Shaping a nanobody against an amidohydrolase family protein

An arginine on a helix of the target, an amidohydrolase family protein, meets the starting nanobody through both hydrogen bonds and packing. The site around it combines charged helices with neighbouring loops. None of these nanobodies has been made or assayed, so all structures and outcomes are predictions.

Target sequence: LGFLNERCLLPHGTVVSGSRLIDRPGRDLEIIRDSGASIVHCPLVSGRHGNSINHFGSYRAMGLNIAMGTDTAPPDMVLNMQTGMILSRTMAGNVGAVRSEDYYDAATIGGADALQRPDLGRLQPGSRADITVFEFDRPHSGQVIDPIQTMMLTGHGRDFATVVIDGRFVMESRAIPGQDEAADNARAQKQFEGVMARYPERTLGHPPMSEIFSSSYAIERSEASA

Starting nanobody: QVQLQESGGGLVQPGGSLRLSCAASGSSISTYPLGWYRQAPGKQRELVAAIAPSLSTYYADSVKGRFTISRDNAKNTVYLQMNSLKPEDTAVYYCTAYNPPRRLQYWGQGTQVTVSS

Predicted complex (target, then binder):
Amino acid sequence: LGFLNERCLLPHGTVVSGSRLIDRPGRDLEIIRDSGASIVHCPLVSGRHGNSINHFGSYRAMGLNIAMGTDTAPPDMVLNMQTGMILSRTMAGNVGAVRSEDYYDAATIGGADALQRPDLGRLQPGSRADITVFEFDRPHSGQVIDPIQTMMLTGHGRDFATVVIDGRFVMESRAIPGQDEAADNARAQKQFEGVMARYPERTLGHPPMSEIFSSSYAIERSEASA
Amino acid sequence: QVQLQESGGGLVQPGGSLRLSCAASGSSISTYPLGWYRQAPGKQRELVAAIAPSLSTYYADSVKGRFTISRDNAKNTVYLQMNSLKPEDTAVYYCTAYNPPRRLQYWGQGTQVTVSS
């Protein structure tokens, strides 16, 4: 086609020839690789929809640049990486299909390279001071042998305690300056309730929300003791 | 420049084994994704196996469980162990190394593998 280049980002990458999902021979992956385009791997959301990029390790083995995305929700990169590694290994039937450092690299230098920003995603002189500090100070971390492997085994996204962006602290001791999380959550919930109330207006036939998003269980409301 | 030289091809009976080697010269391949492709007469080339610098691997479905790719960066070499060979594995096998910054794939000359009864 000729429109692919190093500025292109291809979300998911699960429906190209040569992928496990398509399971057909073809050269789409080589074309993407040689164009310099990047694939954005979103395993948590893909897995929730019953799909997996079980080719993450193979894409990297072929030399494609892979970046990570969390897609819609949740915005937890550690969970996203852990989910991706589990799904990749399970679908391949092979522990060697992917290693922890593949996911770590995809989430750091892979993202920087996808954006054509070699001054990001790296801790080296001349790079921007975009730095995250992951702490192994909670009981769930267990024993630290290799920090990358421990993060992939037991880590949580909330273990990122300090975030520096372009040299400026934007989170410290797991707190964002000036943020009231409880108040923000309450405001977000109110906004969400308004969106849900108007959601049918954007759907064909305007069905009620219960038909669009069925509940997990029958909803039974007790009468209030007013 | 990277030059790649395959060895270890030959004639083998069905069910037999071969080990292909590919020595690289000119530059270290330690940061390169490496692979093996094959091309049978009248067919398109296909990727058989690949291995990342991190040692993550890929195998085509037709060879999973029978072929093993490995690399030895200290020897600047990539290997393909081929077990339980079948007549449909007959092809010229090419070693490759991919340079992601330059988006260049280097190819060896190829080595013939023939599986026949």

Numbering is sequential along each chain and follows no antibody scheme. That arginine, target Arg33, is held by Tyr98 and Gln105 of the binder's CDR3, while CDR2 reaches target Ala61, Arg99 and Asp102. Each variant changes binder residues in the incumbent, the best design so far.

What happens with aspartate in place of Pro33 and lysine in place of Arg103?

Result: The variant ranks far worse. In the incumbent, Pro33 rests against target Gly63, and Arg103 forms a salt bridge with target Glu6. The variant cannot be placed reliably, so any cost of burying aspartate's charge is conjecture.

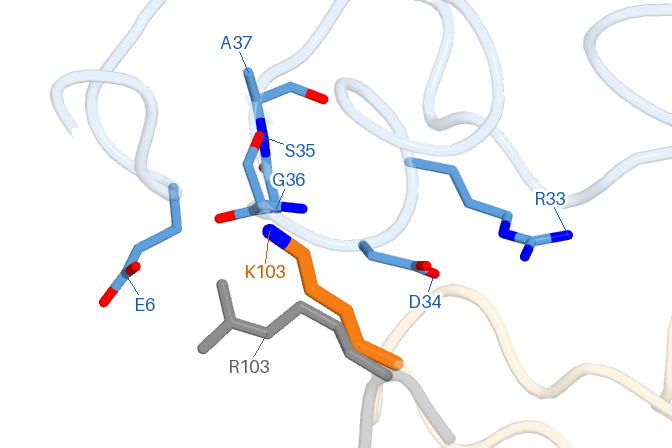
Lysine (new, orange) in place of Arg103 (old, gray), overlaid on the earlier pose, with target Glu6 and Ser35 in blue. The close-ups each come from a single predicted structure, whose polar contacts are dashed; a bond that most other predictions lack is treated as absent in the text.

How does the binder fare with glutamine in place of Ala52 and tryptophan in place of Thr57?

Result: It is predicted to bind far worse. Both original residues only graze the target around Ala61. Larger side chains may not fit there, though no dependable pose shows this.

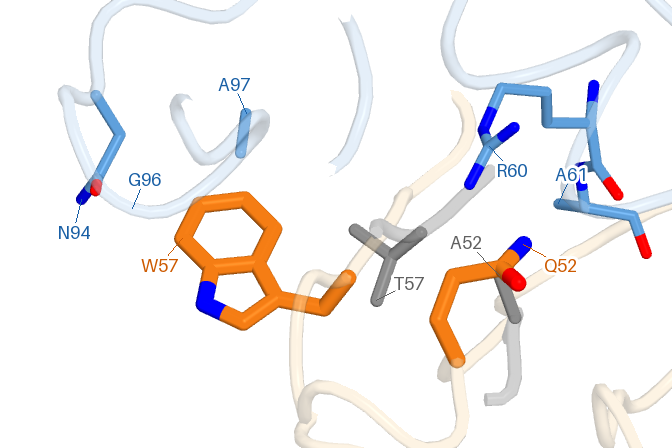
Glutamine in place of Ala52 and tryptophan in place of Thr57, with target Arg60, Ala61 and Ala97.

What about valine in place of Ala50, glutamate in place of Ser54, lysine in place of Ser56 and threonine in place of Tyr58?

Result: Predicted binding weakens greatly, and the pose is uncertain. Both serines originally hydrogen-bond to target Asp102, while Ala50 and Tyr58 lie against target Ala61 and Ser58. Glutamate might repel that aspartate, but no change is isolated.

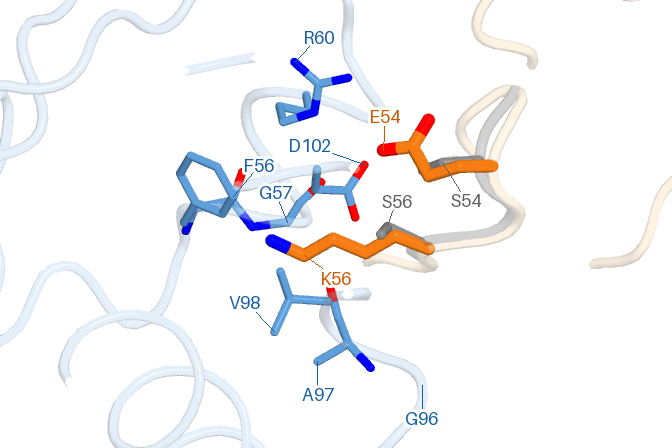
Glutamate in place of Ser54 and lysine in place of Ser56, overlaid on the earlier pose, with target Arg60 and Asp102.

What follows from isoleucine in place of Ala52 and lysine in place of Arg103?

Result: This pair ranks far worse, with no reliable placement. Branched isoleucine may crowd target Arg60 and Ala61, and lysine may alter the pairing with target Glu6.

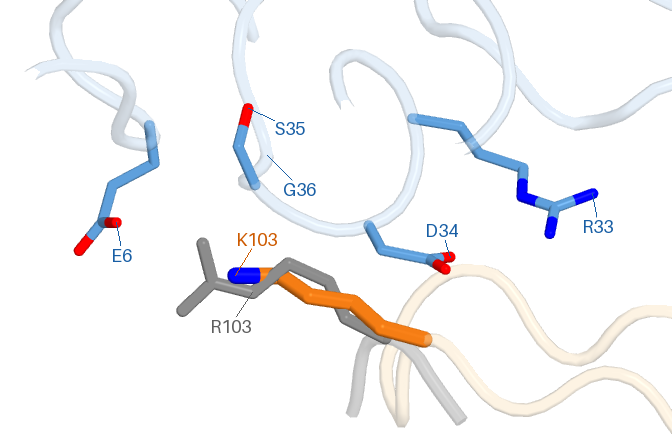
Lysine in place of Arg103, with target Glu6, Asp34 and Ser35.

What does tyrosine do in place of both Ala50 and Gln105?

Result: It is predicted to weaken binding sharply. Ala50 sits against target Ala61 and Gln105 hydrogen-bonds to target Arg33. A ring could be too bulky at either position, but the new contacts are unresolved.

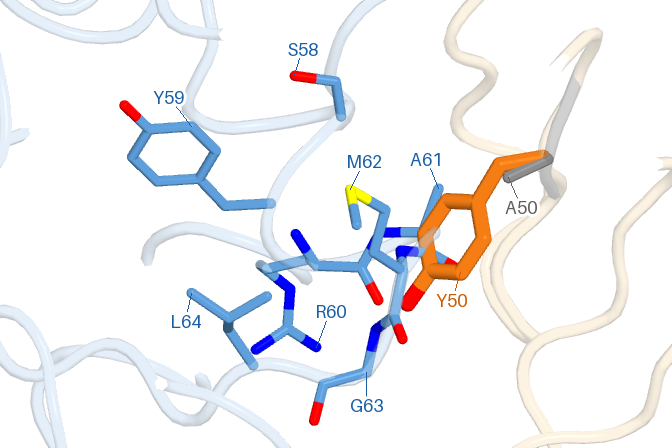
Tyrosine in place of Ala50, overlaid on the earlier pose, with target Ala61 and Met62.

How do isoleucine in place of Pro33 and methionine in place of Ser56 compare?

Result: The ranking is about level, and the starting design stays. Ile33 contacts target Ala61 and Met62, where proline met Gly63. Met56 trades a hydrogen bond to target Asp102 for packing along Gly57, Arg60, Ala61 and Asp102. Losses elsewhere, including binder Arg103's salt bridge and binder Ser54's bond to target Asp102, may cancel the gains.

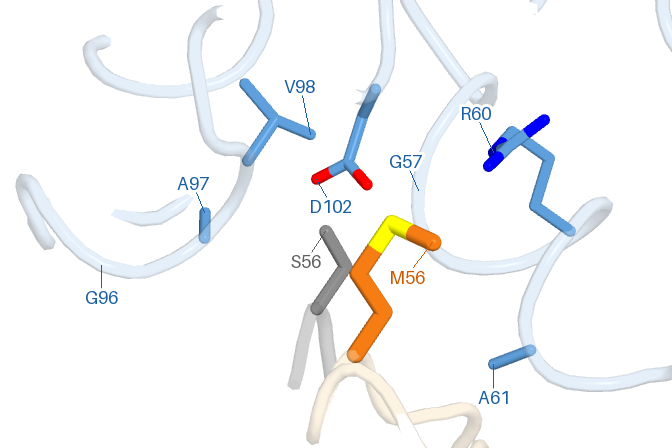
Methionine in place of Ser56, with target Gly57, Arg60 and Asp102.

What happens with arginine in place of both Tyr98 and Pro100?

Result: The variant ranks worse and lacks a trustworthy pose. Pro100 only brushes target Gly63, whereas Tyr98 lies against target Arg33 and hydrogen-bonds to its backbone. Losing the tyrosine therefore seems the likelier cost.

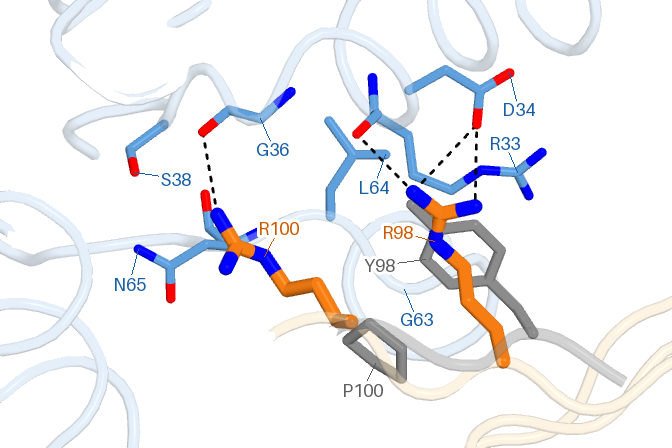
Arginine in place of Tyr98 and Pro100, with target Arg33, Gly36 and Gly63.

What about tyrosine in place of Ser54 and arginine in place of Pro100?

Result: The pair is predicted to strengthen binding, and both changes enter the incumbent. Ser54's hydrogen bonds to target Arg99 and Asp102 give way to a ring that lies against Arg99 and hydrogen-bonds to Asp105. Arg100 reaches further than proline, bonding to the backbone of target Gly36 and contacting Leu64 and Asn65. The added reach plausibly outweighs binder Ser56's lost bond to target Asp102, though neither change can claim the gain alone.

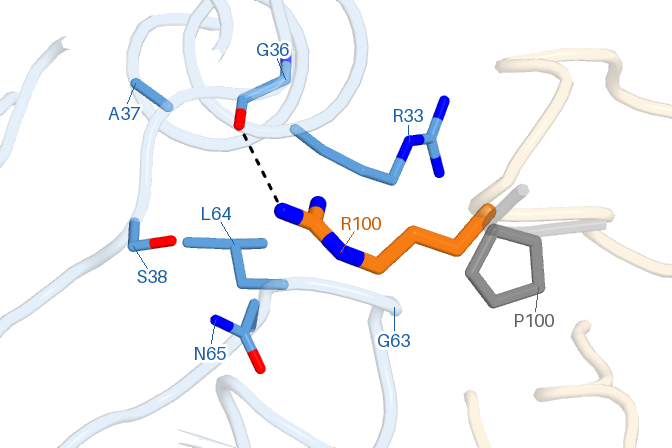
Arginine in place of Pro100, with target Gly36, Leu64 and Asn65.

How do threonine in place of Pro33 and tryptophan in place of Tyr98 fare?

Result: They rank far worse. Both original residues touch target Gly63, and Tyr98 now hydrogen-bonds to target Asp34 as well as Arg33. Tryptophan's bulk and missing hydroxyl may matter, but no clear pose emerges.

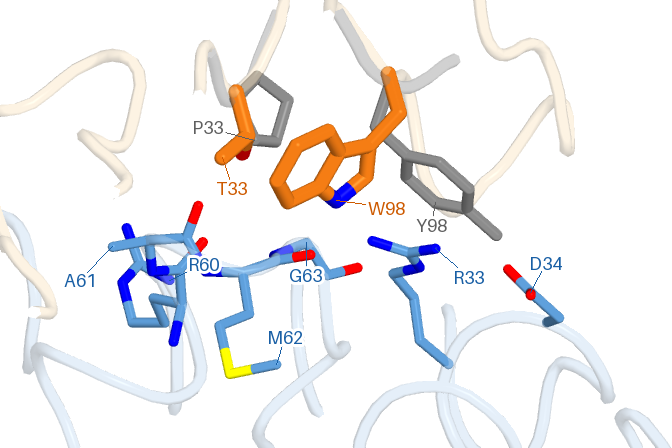
Threonine in place of Pro33 and tryptophan in place of Tyr98, overlaid on the earlier pose, with target Arg33 and Gly63.

What comes of tyrosine in place of Ile51, methionine in place of Ser56, serine in place of Tyr58 and aspartate in place of Gln105?

Result: Much weaker binding is predicted, with the placement unresolved. Ile51 only skims target Ala61, but Ser56 bonds to the backbone of target Ala97, Tyr58 covers target Ser58 and Met62, and Gln105 bonds to target Arg33. Losing the ring at binder position 58 is one of several possible causes.

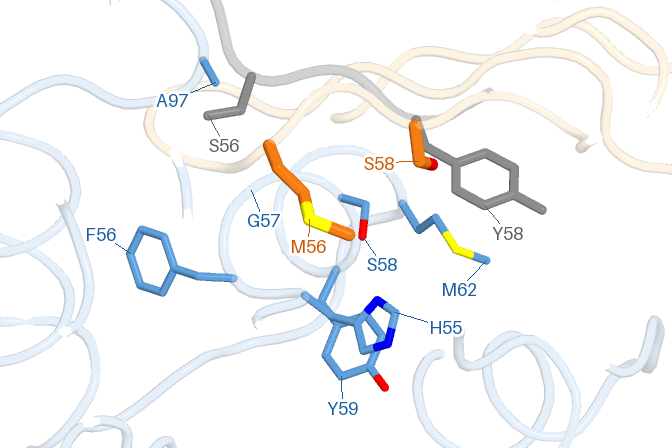
Methionine in place of Ser56 and serine in place of Tyr58, overlaid on the earlier pose, with target Gly57, Ser58 and Met62.

What is the effect of glutamine in place of Tyr54 and lysine in place of Arg103?

Result: The variant is predicted to bind worse. Lys103 keeps the salt bridge to target Glu6 and the bond to Ser35. Gln54 bonds through its backbone to target Arg99, but loses the ring's packing and the bond to target Asp105. This points to position 54, although binder Tyr58 and Arg100 also lose some packing.

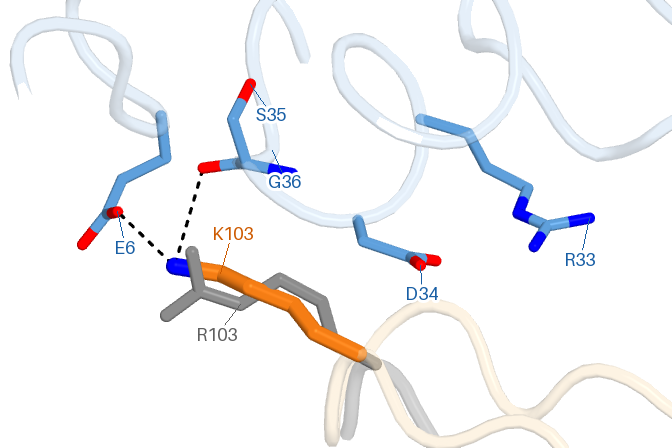
Lysine in place of Arg103, with target Glu6, Ser35 and Gly36.

What about arginine in place of Tyr54 and alanine in place of Tyr98?

Result: The ranking is far worse, and no credible pose appears. The changes remove the rings lying against target Arg99 and Arg33, and binder Arg54 might also repel the former.

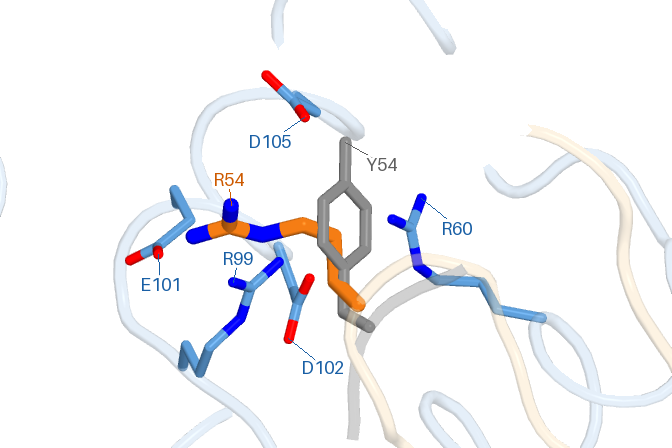
Arginine in place of Tyr54, overlaid on the earlier pose, with target Arg99 and Asp105.

How does glutamine in place of Tyr54 fare alongside asparagine in place of Thr57?

Result: This variant is predicted to bind far worse. Tyr54's hold on target Arg99 and Asp105 is presumably missed. Thr57 makes only glancing contact and the new pose is uncertain, so the contacts do not explain the size of the drop.

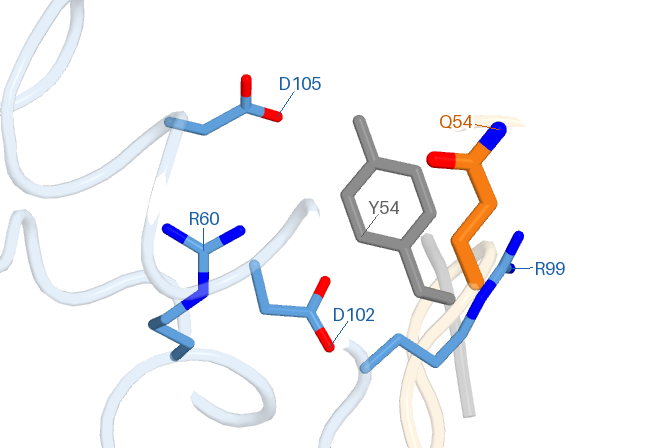
Glutamine in place of Tyr54, with target Arg99, Asp102 and Asp105.

What happens with glycine in place of Leu55 and leucine in place of Gln105?

Result: The variant ranks better and becomes the incumbent. Gly55 gives up faint contact with target Gly96 and Ala97, and Leu105 merely brushes target Arg33 where glutamine made a hydrogen bond. Binder Tyr54 gains contact with target Glu101, while binder Tyr98 loses its bond to target Asp34. Glycine may let the loop settle, but the contacts offer no clear explanation.

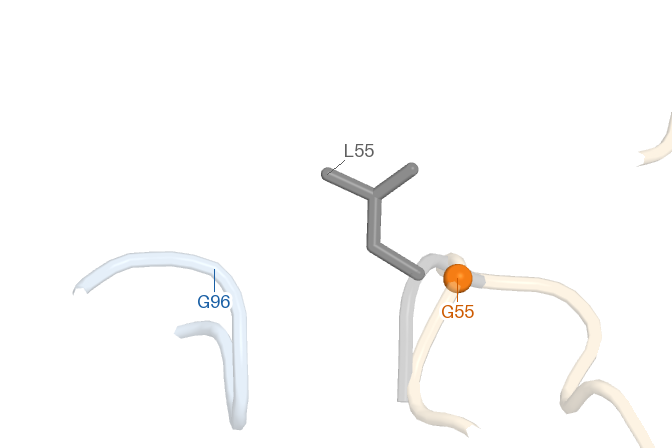
Glycine in place of Leu55, with target Gly96.

What follows from phenylalanine in place of Tyr58, glutamate in place of Pro101, tyrosine in place of Arg103 and arginine in place of Leu104?

Result: Predicted binding strengthens, and all four changes are kept. Phe58 still covers target Ser58 and Met62, suggesting that the hydroxyl is dispensable. Tyr103 exchanges arginine's salt bridge and hydrogen bond for packing across target Glu6, Asp34 and Gly36. Positions 101 and 104 make no lasting contact before or after, and binder Tyr54 gains packing against target Asp105. The credit cannot be divided.

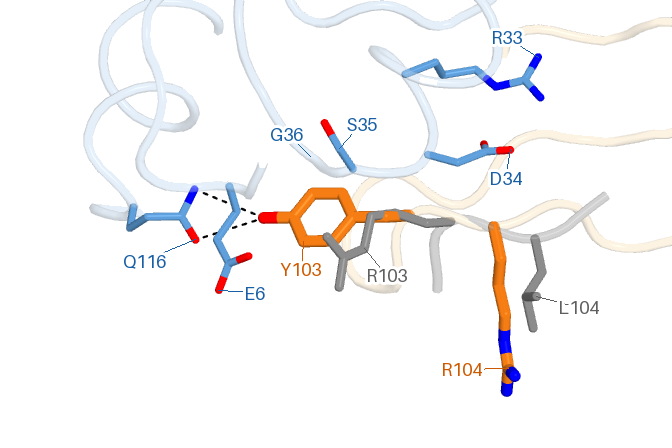
Tyrosine in place of Arg103 and arginine in place of Leu104, with target Glu6, Asp34 and Gly36.

How do tyrosine in place of Ala52 and threonine in place of Phe58 compare?

Result: They rank far worse, and the incumbent stands. Ala52 now fits against target Arg60 and Ala61, where a ring probably lacks room. Threonine may also be too short to reach target Met62, though no reliable pose supports either idea.

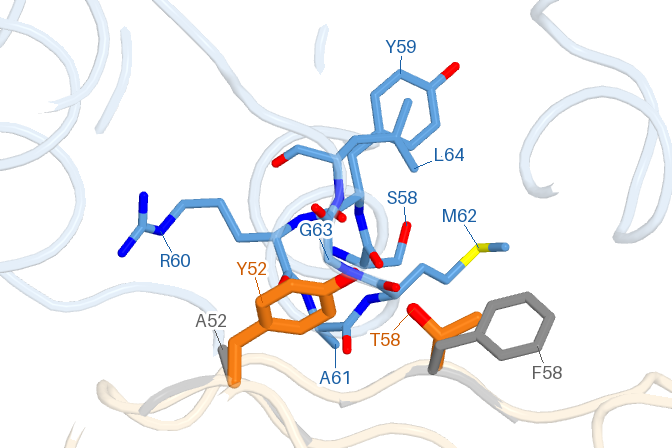
Tyrosine in place of Ala52 and threonine in place of Phe58, overlaid on the earlier pose, with target Arg60, Ala61 and Met62.

The best design carries Tyr54, Gly55, Phe58, Arg100, Glu101, Tyr103, Arg104 and Leu105. It ranks far better than the start, and its interface is predicted with moderate confidence. In this model, Arg100 forms a salt bridge with target Asp113, and Leu105 rests against target Arg33.

Final nanobody: QVQLQESGGGLVQPGGSLRLSCAASGSSISTYPLGWYRQAPGKQRELVAAIAPYGSTFYADSVKGRFTISRDNAKNTVYLQMNSLKPEDTAVYYCTAYNRERYRLYWGQGTQVTVSS

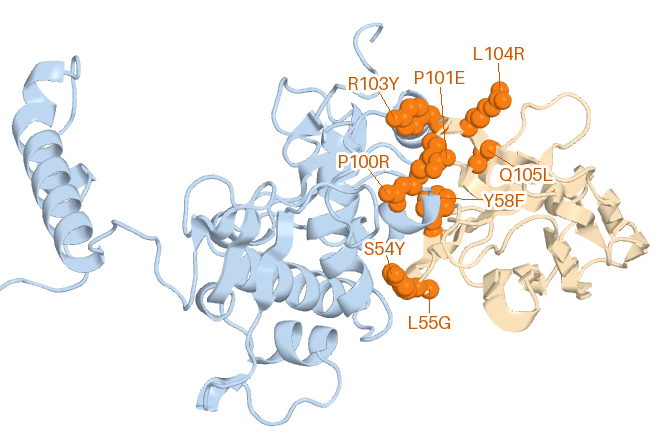
The whole final complex, with the target pale blue, the binder pale orange and side chains that differ from the start as orange spheres.

The predictions favor aromatic rings laid across this site: binder Tyr54 on target Arg99 with a hydrogen bond to Asp105, binder Tyr98 on target Arg33, binder Phe58 on target Ser58 and Met62, and binder Tyr103 near target Glu6. They also favor a long, positive side chain at binder position 100 and small residues at 50 and 52, facing target Ala61. They disfavor variants that enlarge binder positions 50, 52 or 57, replace Tyr54 or Tyr98, or remove the ring at 58. Since every change comes with others, each of these preferences remains an inference.